# Editing a minibinder against a HicB-like antitoxin

The target is a protein from Rhodospirillales that contains a HicB-like antitoxin domain; the sequence used here may be only part of it. The site spans beta strands, neighboring loops and one side of a helix, and includes several acidic residues. The binder is a 78-residue helical miniprotein.

Target sequence: MAARYYPAILEKSSTGFGVHFPDLDGCTSAGETMEQAAANAEEALALHLSGMRKDGDRIPEPTPLDQVRADPDVTEAARILVRADLPAGRCAST

Starting binder sequence: ESKKARLDRLIKIVKTFPLIVSQRKALRKLDRKWRKEGMSAYKSVSRELASILKAFKATATPESGVSKQEIDNLINAV

In silico complex, binder last:
């Protein structure tokens, strides 16, 4: 297993926080607190990546957190890094 | 009902929900992919729609007019 850290954006909502991943279209979660949103995001990321691997999709490389562009339509509450563990690749790529 | 027709219908339903901004944008990208790629994207579109619904379930309020049970039914239909 090799760790990767994907940036995630927390959006303030009336009931807590929504979460989305700039590198992974459709990977979303939410939570009542920032801590819960982060924990739910870890689960969502793992499921999303597992589904992508199962489908044979190429998994995008994470964008460095300091390079993530702001979306003016989103009221950002926080930016976090979310860990995903992926099967370690050998030096030869596949 | 075919898989295509079901997914067409489910996307239409979710478009009516009071999604927060990031959820709405995710749905628009998903819809665009679905229209462009069709059934070749079925698995990824289905996975993404379920994720949007799960996130919406966590952010939805009673004022939304969409019950938690209704959201669960949609998730199961995907």
């Amino acid at each position: 297993m090799a760790a990767r850290y994907y940036p995630a954006i927390l959006e303030k909502s009336s009931t807590g926080f929504g979460v989305h991943f700039p590198d992974l279209d459709g990977c979303t979660s939410a939570g009542e607190t920032m801590e819960q949103a982060a924990a739910n995001a870890e689960e969502a990321l793992a499921l999303h990546l597992s589904g992508m691997r199962k489908d044979g999709d190429r998994i995008p490389e994470p964008t460095p957190l300091d390079q993530v562009r702001a979306d003016p339509d989103v009221t950002e509450a926080a930016r976090i890094l979310v860990r995903a563990d992926l099967p370690a690749g050998r030096c030869a790529s596949t | 009902e075919s898989k295509k027709a079901r997914l067409d219908r489910l996307i239409k339903i979710v478009k009516t929900f009071p999604l927060i901004v990031s959820q709405r944008k995710a749905l628009r990208k998903l819809d665009r992919k679905w229209r462009k790629e069709g059934m070749s994207a079925y698995k990824s579109v289905s996975r993404e729609l379920a994720s949007i619904l799960k996130a919406f379930k966590a952010t939805a309020t009673p004022e939304s007019g969409v019950s938690k049970q209704e959201i669960d039914n949609l998730i199961n239909a995907v």

All structures and binding effects described here come from computation, not from experiment. Each step edits the current lead, initially the starting binder, and an edit is carried forward only when the variant is predicted to be better.

## Step 1: S44D

Binder S44, in helix 3, only grazes target D55 and D57. For binding to the target, S44D is predicted to be harmful. The aspartate brings negative charge close to those acids, so repulsion is the likely cause. Elsewhere, binder K25 loses its contact and salt bridge with target D73.

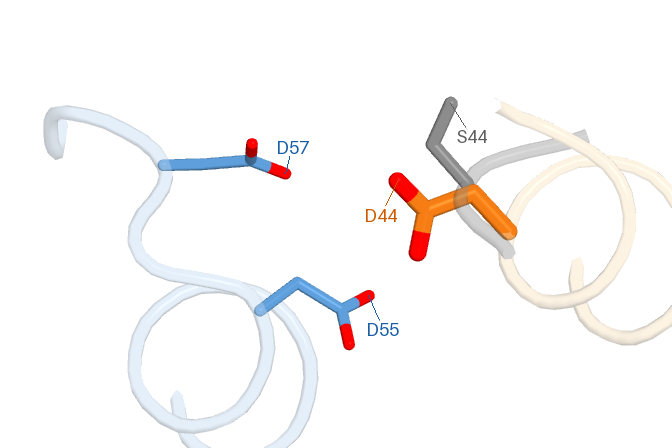
S44D near target D55 and D57, with the old side chain gray, the new one orange and target residues blue. Each close-up shows one of several predicted models, with close polar atoms joined by dashes; the text follows the consensus of the predictions, so the two can differ.

## Step 2: S44T

The same serine at the edge of target D55 and D57 now becomes threonine. In the S44T variant, predicted recognition of the target is about equal to that of the current lead. Threonine also just brushes the acids, suggesting that this position tolerates a little extra bulk if it is neutral. The lead keeps serine.

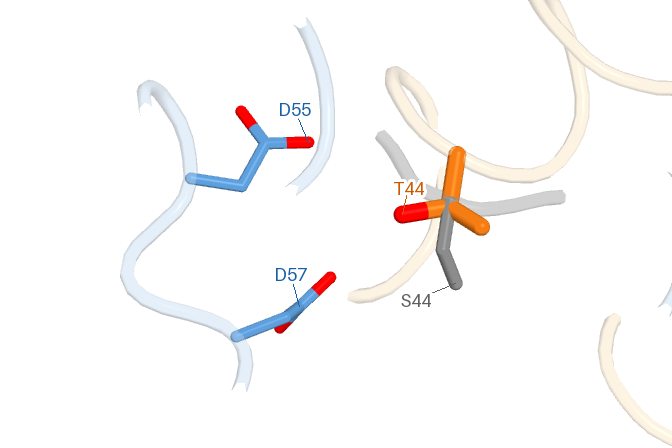
S44T near target D55 and D57.

## Step 3: K25R

Binder K25, in helix 2, lies against target D71 and D73 and forms salt bridges with them. Computed binding strength for K25R seems lower than for the current lead. Arginine keeps the bridge to D71 but loses D73. The charge is unchanged, so its broad, flat tip probably fits this loop less well than lysine's compact one.

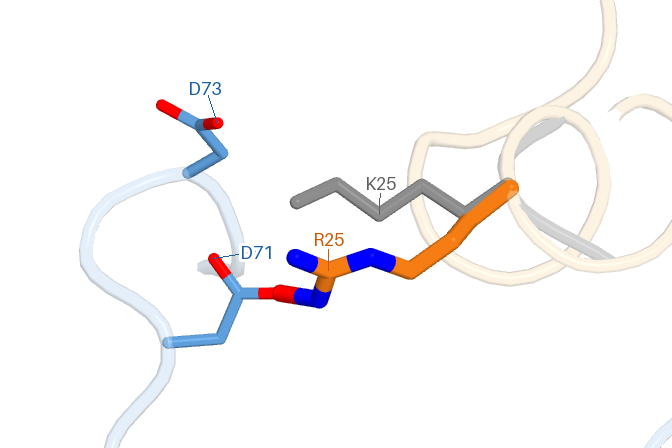
K25R with target D71 and D73.

## Step 4: K25R and K29R

K25R is now combined with K29R, farther along helix 2. The original binder lysines pair with target acids: K25 with D71 and D73, and K29 with D25. Together, the edits are predicted to harm binding. The variant cannot be placed reliably on the target. K25R is unfavorable alone, so the effect of K29R remains unknown.

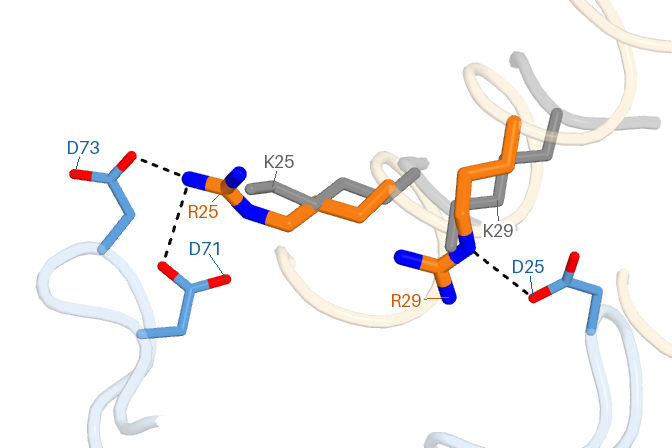
K25R and K29R with target D25, D71 and D73.

## Step 5: R47E

Binder R47, in helix 3, rests against target G51 and M52 and forms salt bridges with D55 and D57. In the R47E variant, predicted recognition is far poorer than in the current lead. No dependable bound arrangement emerges. Reversing the charge presumably removes the bridges and sets an acid against acids.

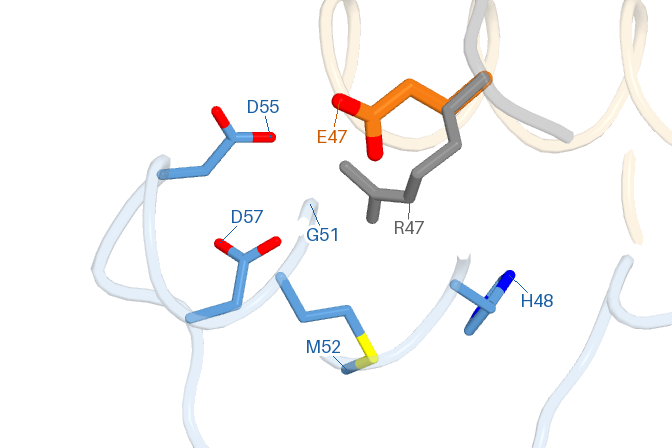
R47E with target H48, G51, M52, D55 and D57.

## Step 6: A55S

Binder A55, in helix 3, sits against target strand residues T28 and S29. Modelled binding strength for A55S seems lower than for the current lead. Serine keeps those contacts and adds a hydrogen bond to the backbone of target S29, so the contacts do not explain the decline. Burying a hydroxyl may cost more than the bond repays.

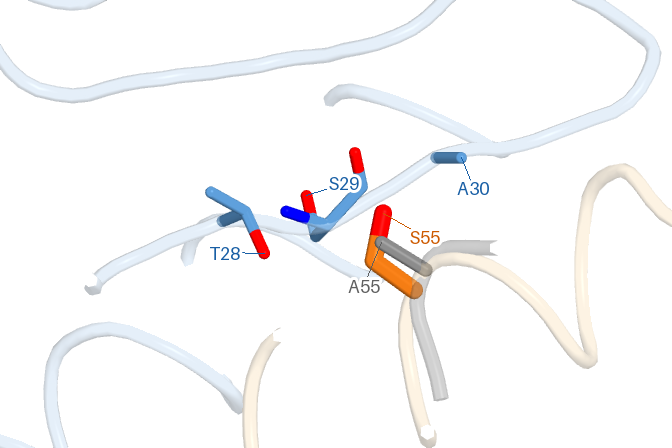
A55S with target T28, S29 and A30.

## Step 7: I20D

Binder I20, in the loop before helix 2, leans on target E11. I20D is predicted to be very harmful to binding. The model is unsure where this variant sits. Aspartate removes hydrophobic bulk and would bring negative charge toward E11, and either could be responsible.

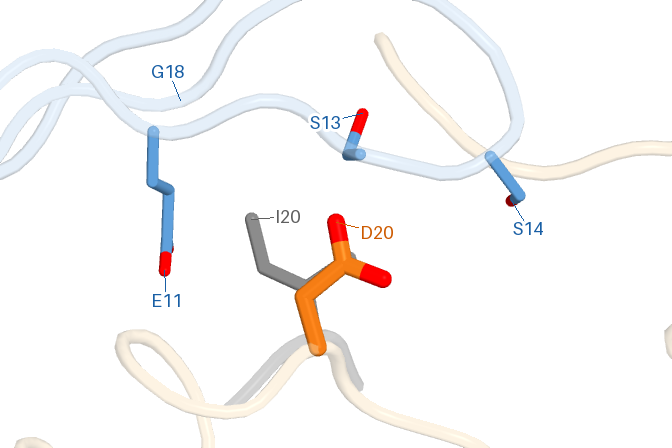
I20D with target E11, S13, S14 and G18.

## Step 8: V21R

Binder V21, at the start of helix 2, touches target D73 and V74 and makes a backbone hydrogen bond to E11. In the V21R variant, computed recognition is poorer than in the current lead. Arginine touches target E11 and hydrogen-bonds to T75, but valine's interactions are gone, and binder K25 loses D73. Even among acids, this spot seems to suit a compact nonpolar group.

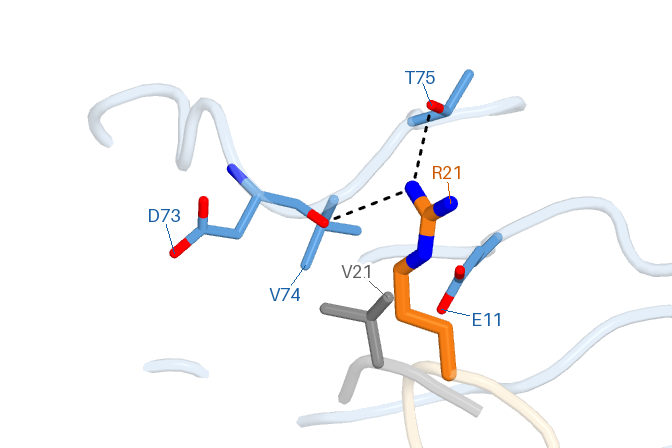
V21R with target E11, D73, V74 and T75.

## Step 9: R47Q

Glutamine replaces binder R47, the partner of target G51, M52, D55 and D57. Predicted binding strength for R47Q seems far lower than for the current lead. Its position on the target is uncertain. Because glutamine is neutral, repulsion alone cannot explain the results at this position; losing arginine's own interactions probably matters.

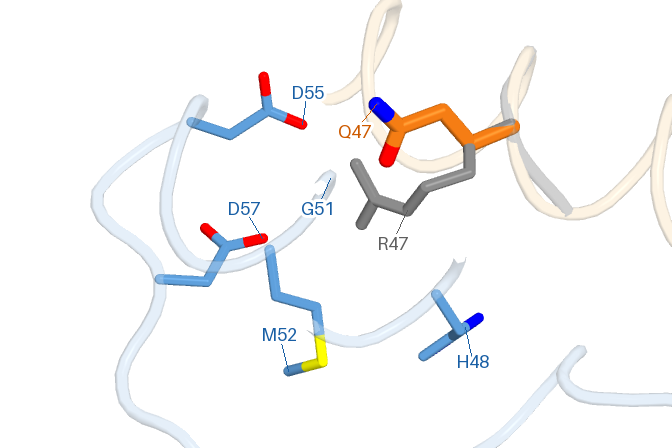
R47Q, laid onto the earlier design's pose, with target H48, G51, M52, D55 and D57.

## Step 10: S22P and E48D

Binder S22, in helix 2, hydrogen-bonds to target E11 through its side chain and backbone, and touches target H20. Binder E48, in helix 3, rests against target D25 and G26. For binding, S22P with E48D is predicted to be very harmful. No trustworthy complex results. Proline lacks both the hydroxyl and the backbone NH that serine can offer, while aspartate shortens the reach of position 48. Their effects cannot be separated here.

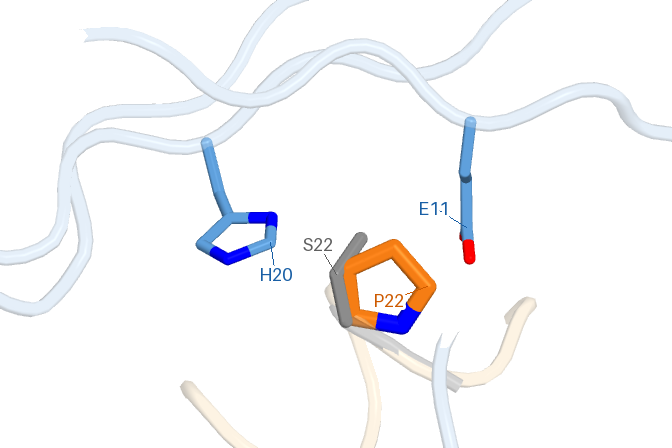
S22P, from the paired edit, with target E11 and H20.

## Step 11: S22D

Binder S22, which touches target H20 and hydrogen-bonds to E11, now changes alone. In the S22D variant, predicted recognition is far poorer than in the current lead. The binding arrangement is unresolved. Aspartate would replace a hydrogen-bond donor with a charge that repels E11. As with proline, losing the hydroxyl is a plausible cost.

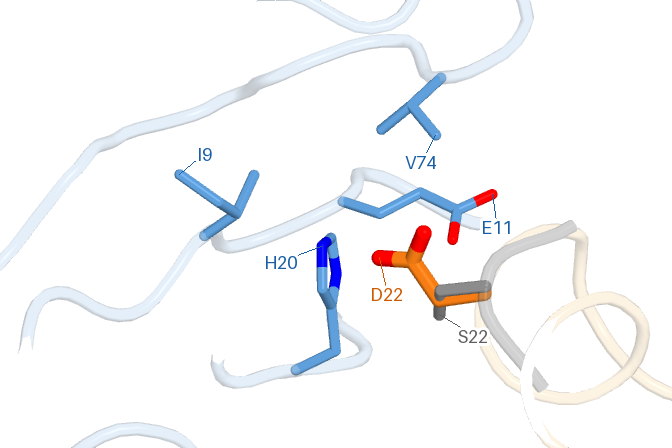
S22D with target I9, E11, H20 and V74.

## Step 12: R47Y

Tyrosine takes the place of binder R47, which reaches across target G51 and M52 to D55 and D57. Computed binding strength for R47Y seems far lower than for the current lead. The variant has no well-defined placement. A large ring with a polar tip apparently cannot substitute for a long, positively charged side chain.

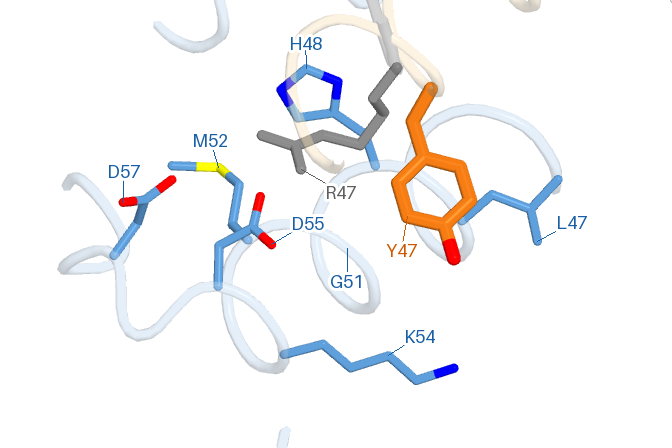
R47Y with target H48, G51, M52, D55 and D57.

## Step 13: K43E and E48K

These edits reverse charges in helix 3, where binder K43 touches target D55 and binder E48 touches target D25 and G26. The pair is predicted to harm binding. Binder E43 makes only faint contact with target D55, while K48 keeps the old partners and adds target H48. An acid near D55 may be the problem, as in S44D, but neither edit is tested alone.

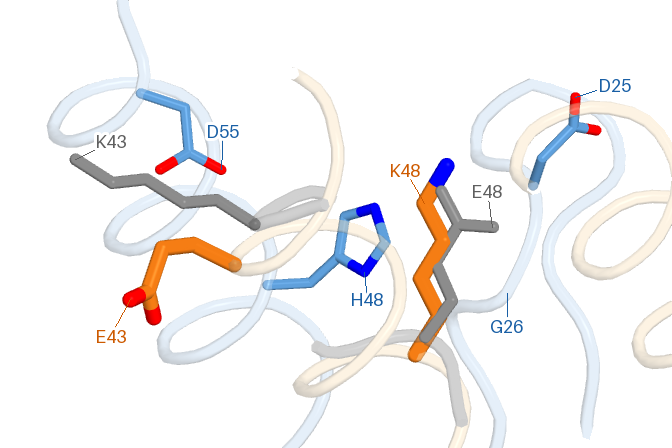
K43E and E48K with target D25, G26, H48 and D55.

## Step 14: K43E and A55R

K43E, at the binder lysine touching target D55, is now paired with A55R, at the alanine against target T28 and S29. In this variant, modelled recognition is far poorer than in the current lead. Its contacts cannot be read with confidence. Arginine may crowd the strand, which would fit a preference for small, nonpolar alanine, but K43E could also contribute.

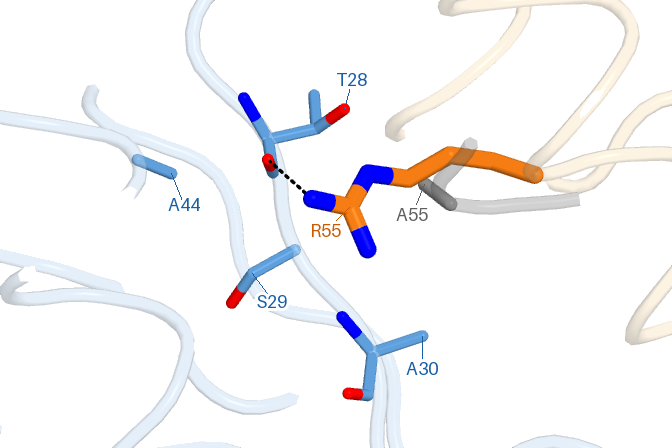
A55R, from the paired edit, with target T28, S29, A30 and A44.

## Step 15: A58L

Binder A58, late in helix 3, touches target A30. Predicted binding strength for A58L seems higher than for the current lead. Leucine has the same partner and probably covers this nonpolar spot more fully. A58L is carried forward into the new lead.

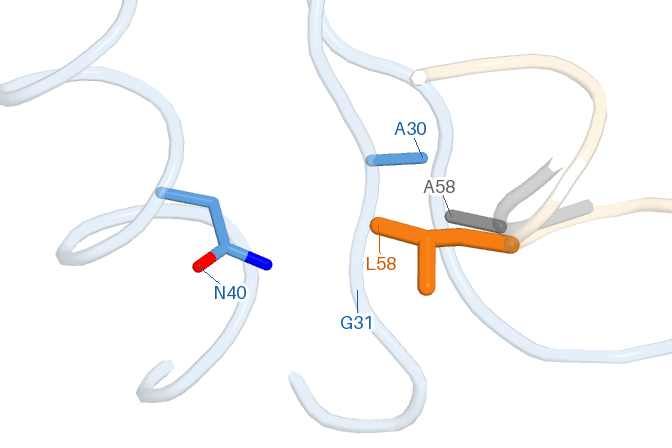
A58L with target A30, G31 and N40.

## Step 16: I20F and Q23Y

In the current lead, binder I20 touches target E11 and S13, while Q23, in helix 2, has no consistent target contact. For binding, I20F with Q23Y is predicted to be highly beneficial.

Phenylalanine keeps the old partners and extends over target G16, F17 and G18. Tyrosine lies against target G18 and T28 and hydrogen-bonds to the backbone of S29. Glycines leave the backbone exposed, probably giving the flat rings a surface to rest on. Elsewhere, binder L58 reaches target N40, and binder T59 trades its backbone hydrogen bond to target T15 for packing against T15 and G31. Both edits are carried forward, and the credit belongs to the pair.

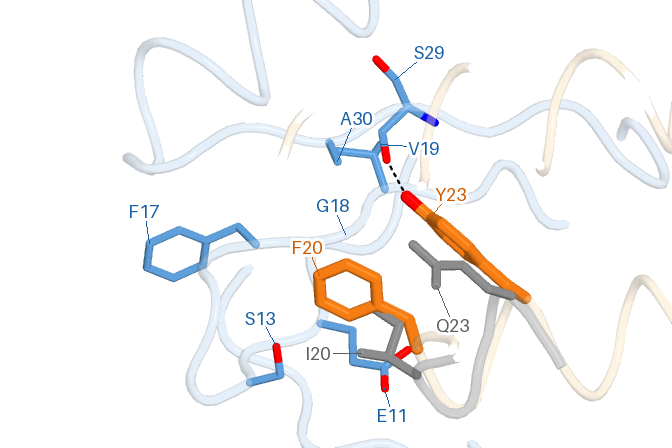
I20F and Q23Y with target E11, S13, F17, G18 and S29.

## Step 17: L30A

Binder L30, in helix 2, makes no sustained contact with the target. In the L30A variant, predicted recognition is improved over the current lead. Alanine makes none either, so the contacts do not explain the gain; the binder's own packing may change. L30A is carried forward.

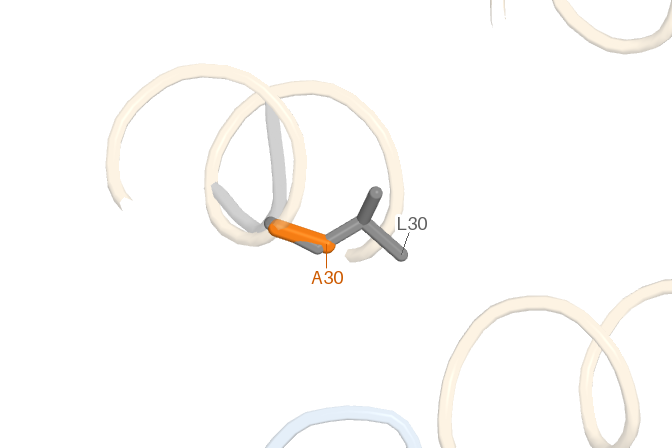
L30A, with no target residue close enough to be drawn.

## Step 18: S51L

Binder S51, in helix 3, hydrogen-bonds to the backbone of target G26 and T28 and to the T28 side chain. Computed binding strength for S51L seems far lower than for the current lead. Leucine keeps a backbone hydrogen bond to target T28 and touches H48, but the hydroxyl's bonds vanish. Binder R47 also loses target H48, and binder I52 loses its backbone bond to target T28. The larger group probably disturbs a close polar fit.

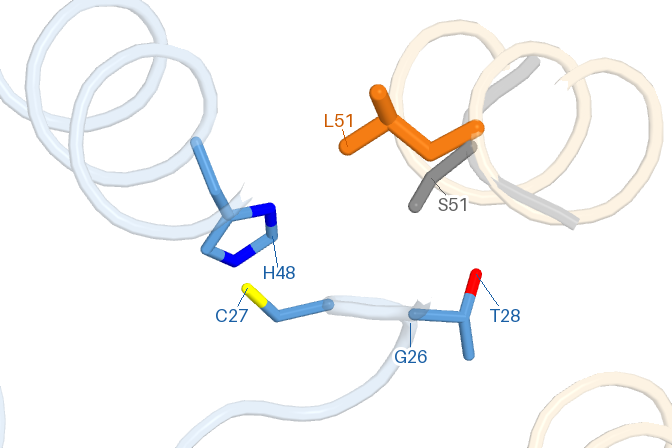
S51L with target G26, C27, T28 and H48.

## Step 19: R47H

In the current lead, binder R47 lies along target H48, G51 and M52 and forms salt bridges with D55 and D57. R47H is predicted to be very harmful to binding. Histidine only skims target D55, and a new bridge from binder K43 to that acid does not compensate. Shorter and mostly neutral, histidine seems to lack the necessary reach and positive charge, like the other replacements.

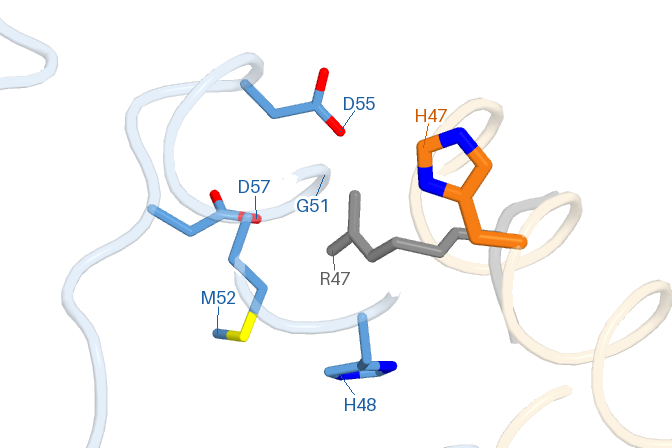
R47H with target H48, G51, M52, D55 and D57.

## The resulting design

The best design overall comes from step 17 and carries I20F, Q23Y, L30A and A58L. It is predicted to bind far better than the starting binder, with a confidently modelled interface.

Final binder sequence: ESKKARLDRLIKIVKTFPLFVSYRKALRKADRKWRKEGMSAYKSVSRELASILKAFKLTATPESGVSKQEIDNLINAV

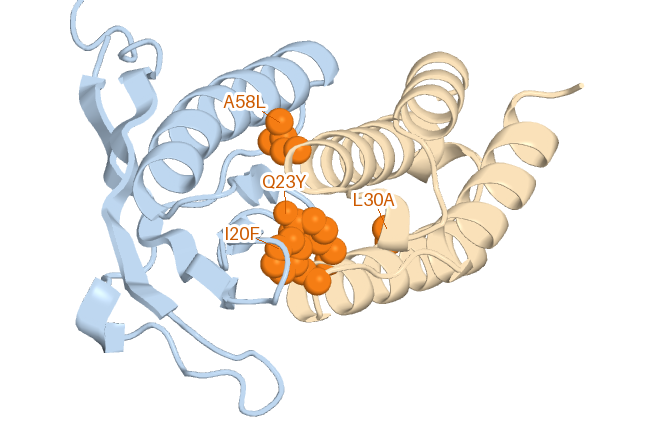
The whole final complex, with the target pale blue, the binder pale orange and side chains that differ from the start as orange spheres.

## What this target wants from a binder

The predictions favor positive charges of the right shape at the target's acidic patches: binder R47 for D55 and D57, and K25 for D71 and D73. Binder K29 pairs with target D25, though its contribution is not isolated. They also favor serines at binder positions 22 and 51, hydrogen-bonding to target E11 and to G26 and T28, respectively.

Along the target's strands, the predictions favor binder F20 and Y23 together around G18, small A55 against T28 and S29, and the larger L58 over A30. Compact V21 suits the spot beside target V74. Away from the interface, alanine is preferred to leucine at binder position 30.

They argue against acids at binder positions 20, 22, 44 and 47, arginine at 21 or 25, and leucine at 51. An added hydrogen bond, as in A55S, is no guarantee of better predicted binding.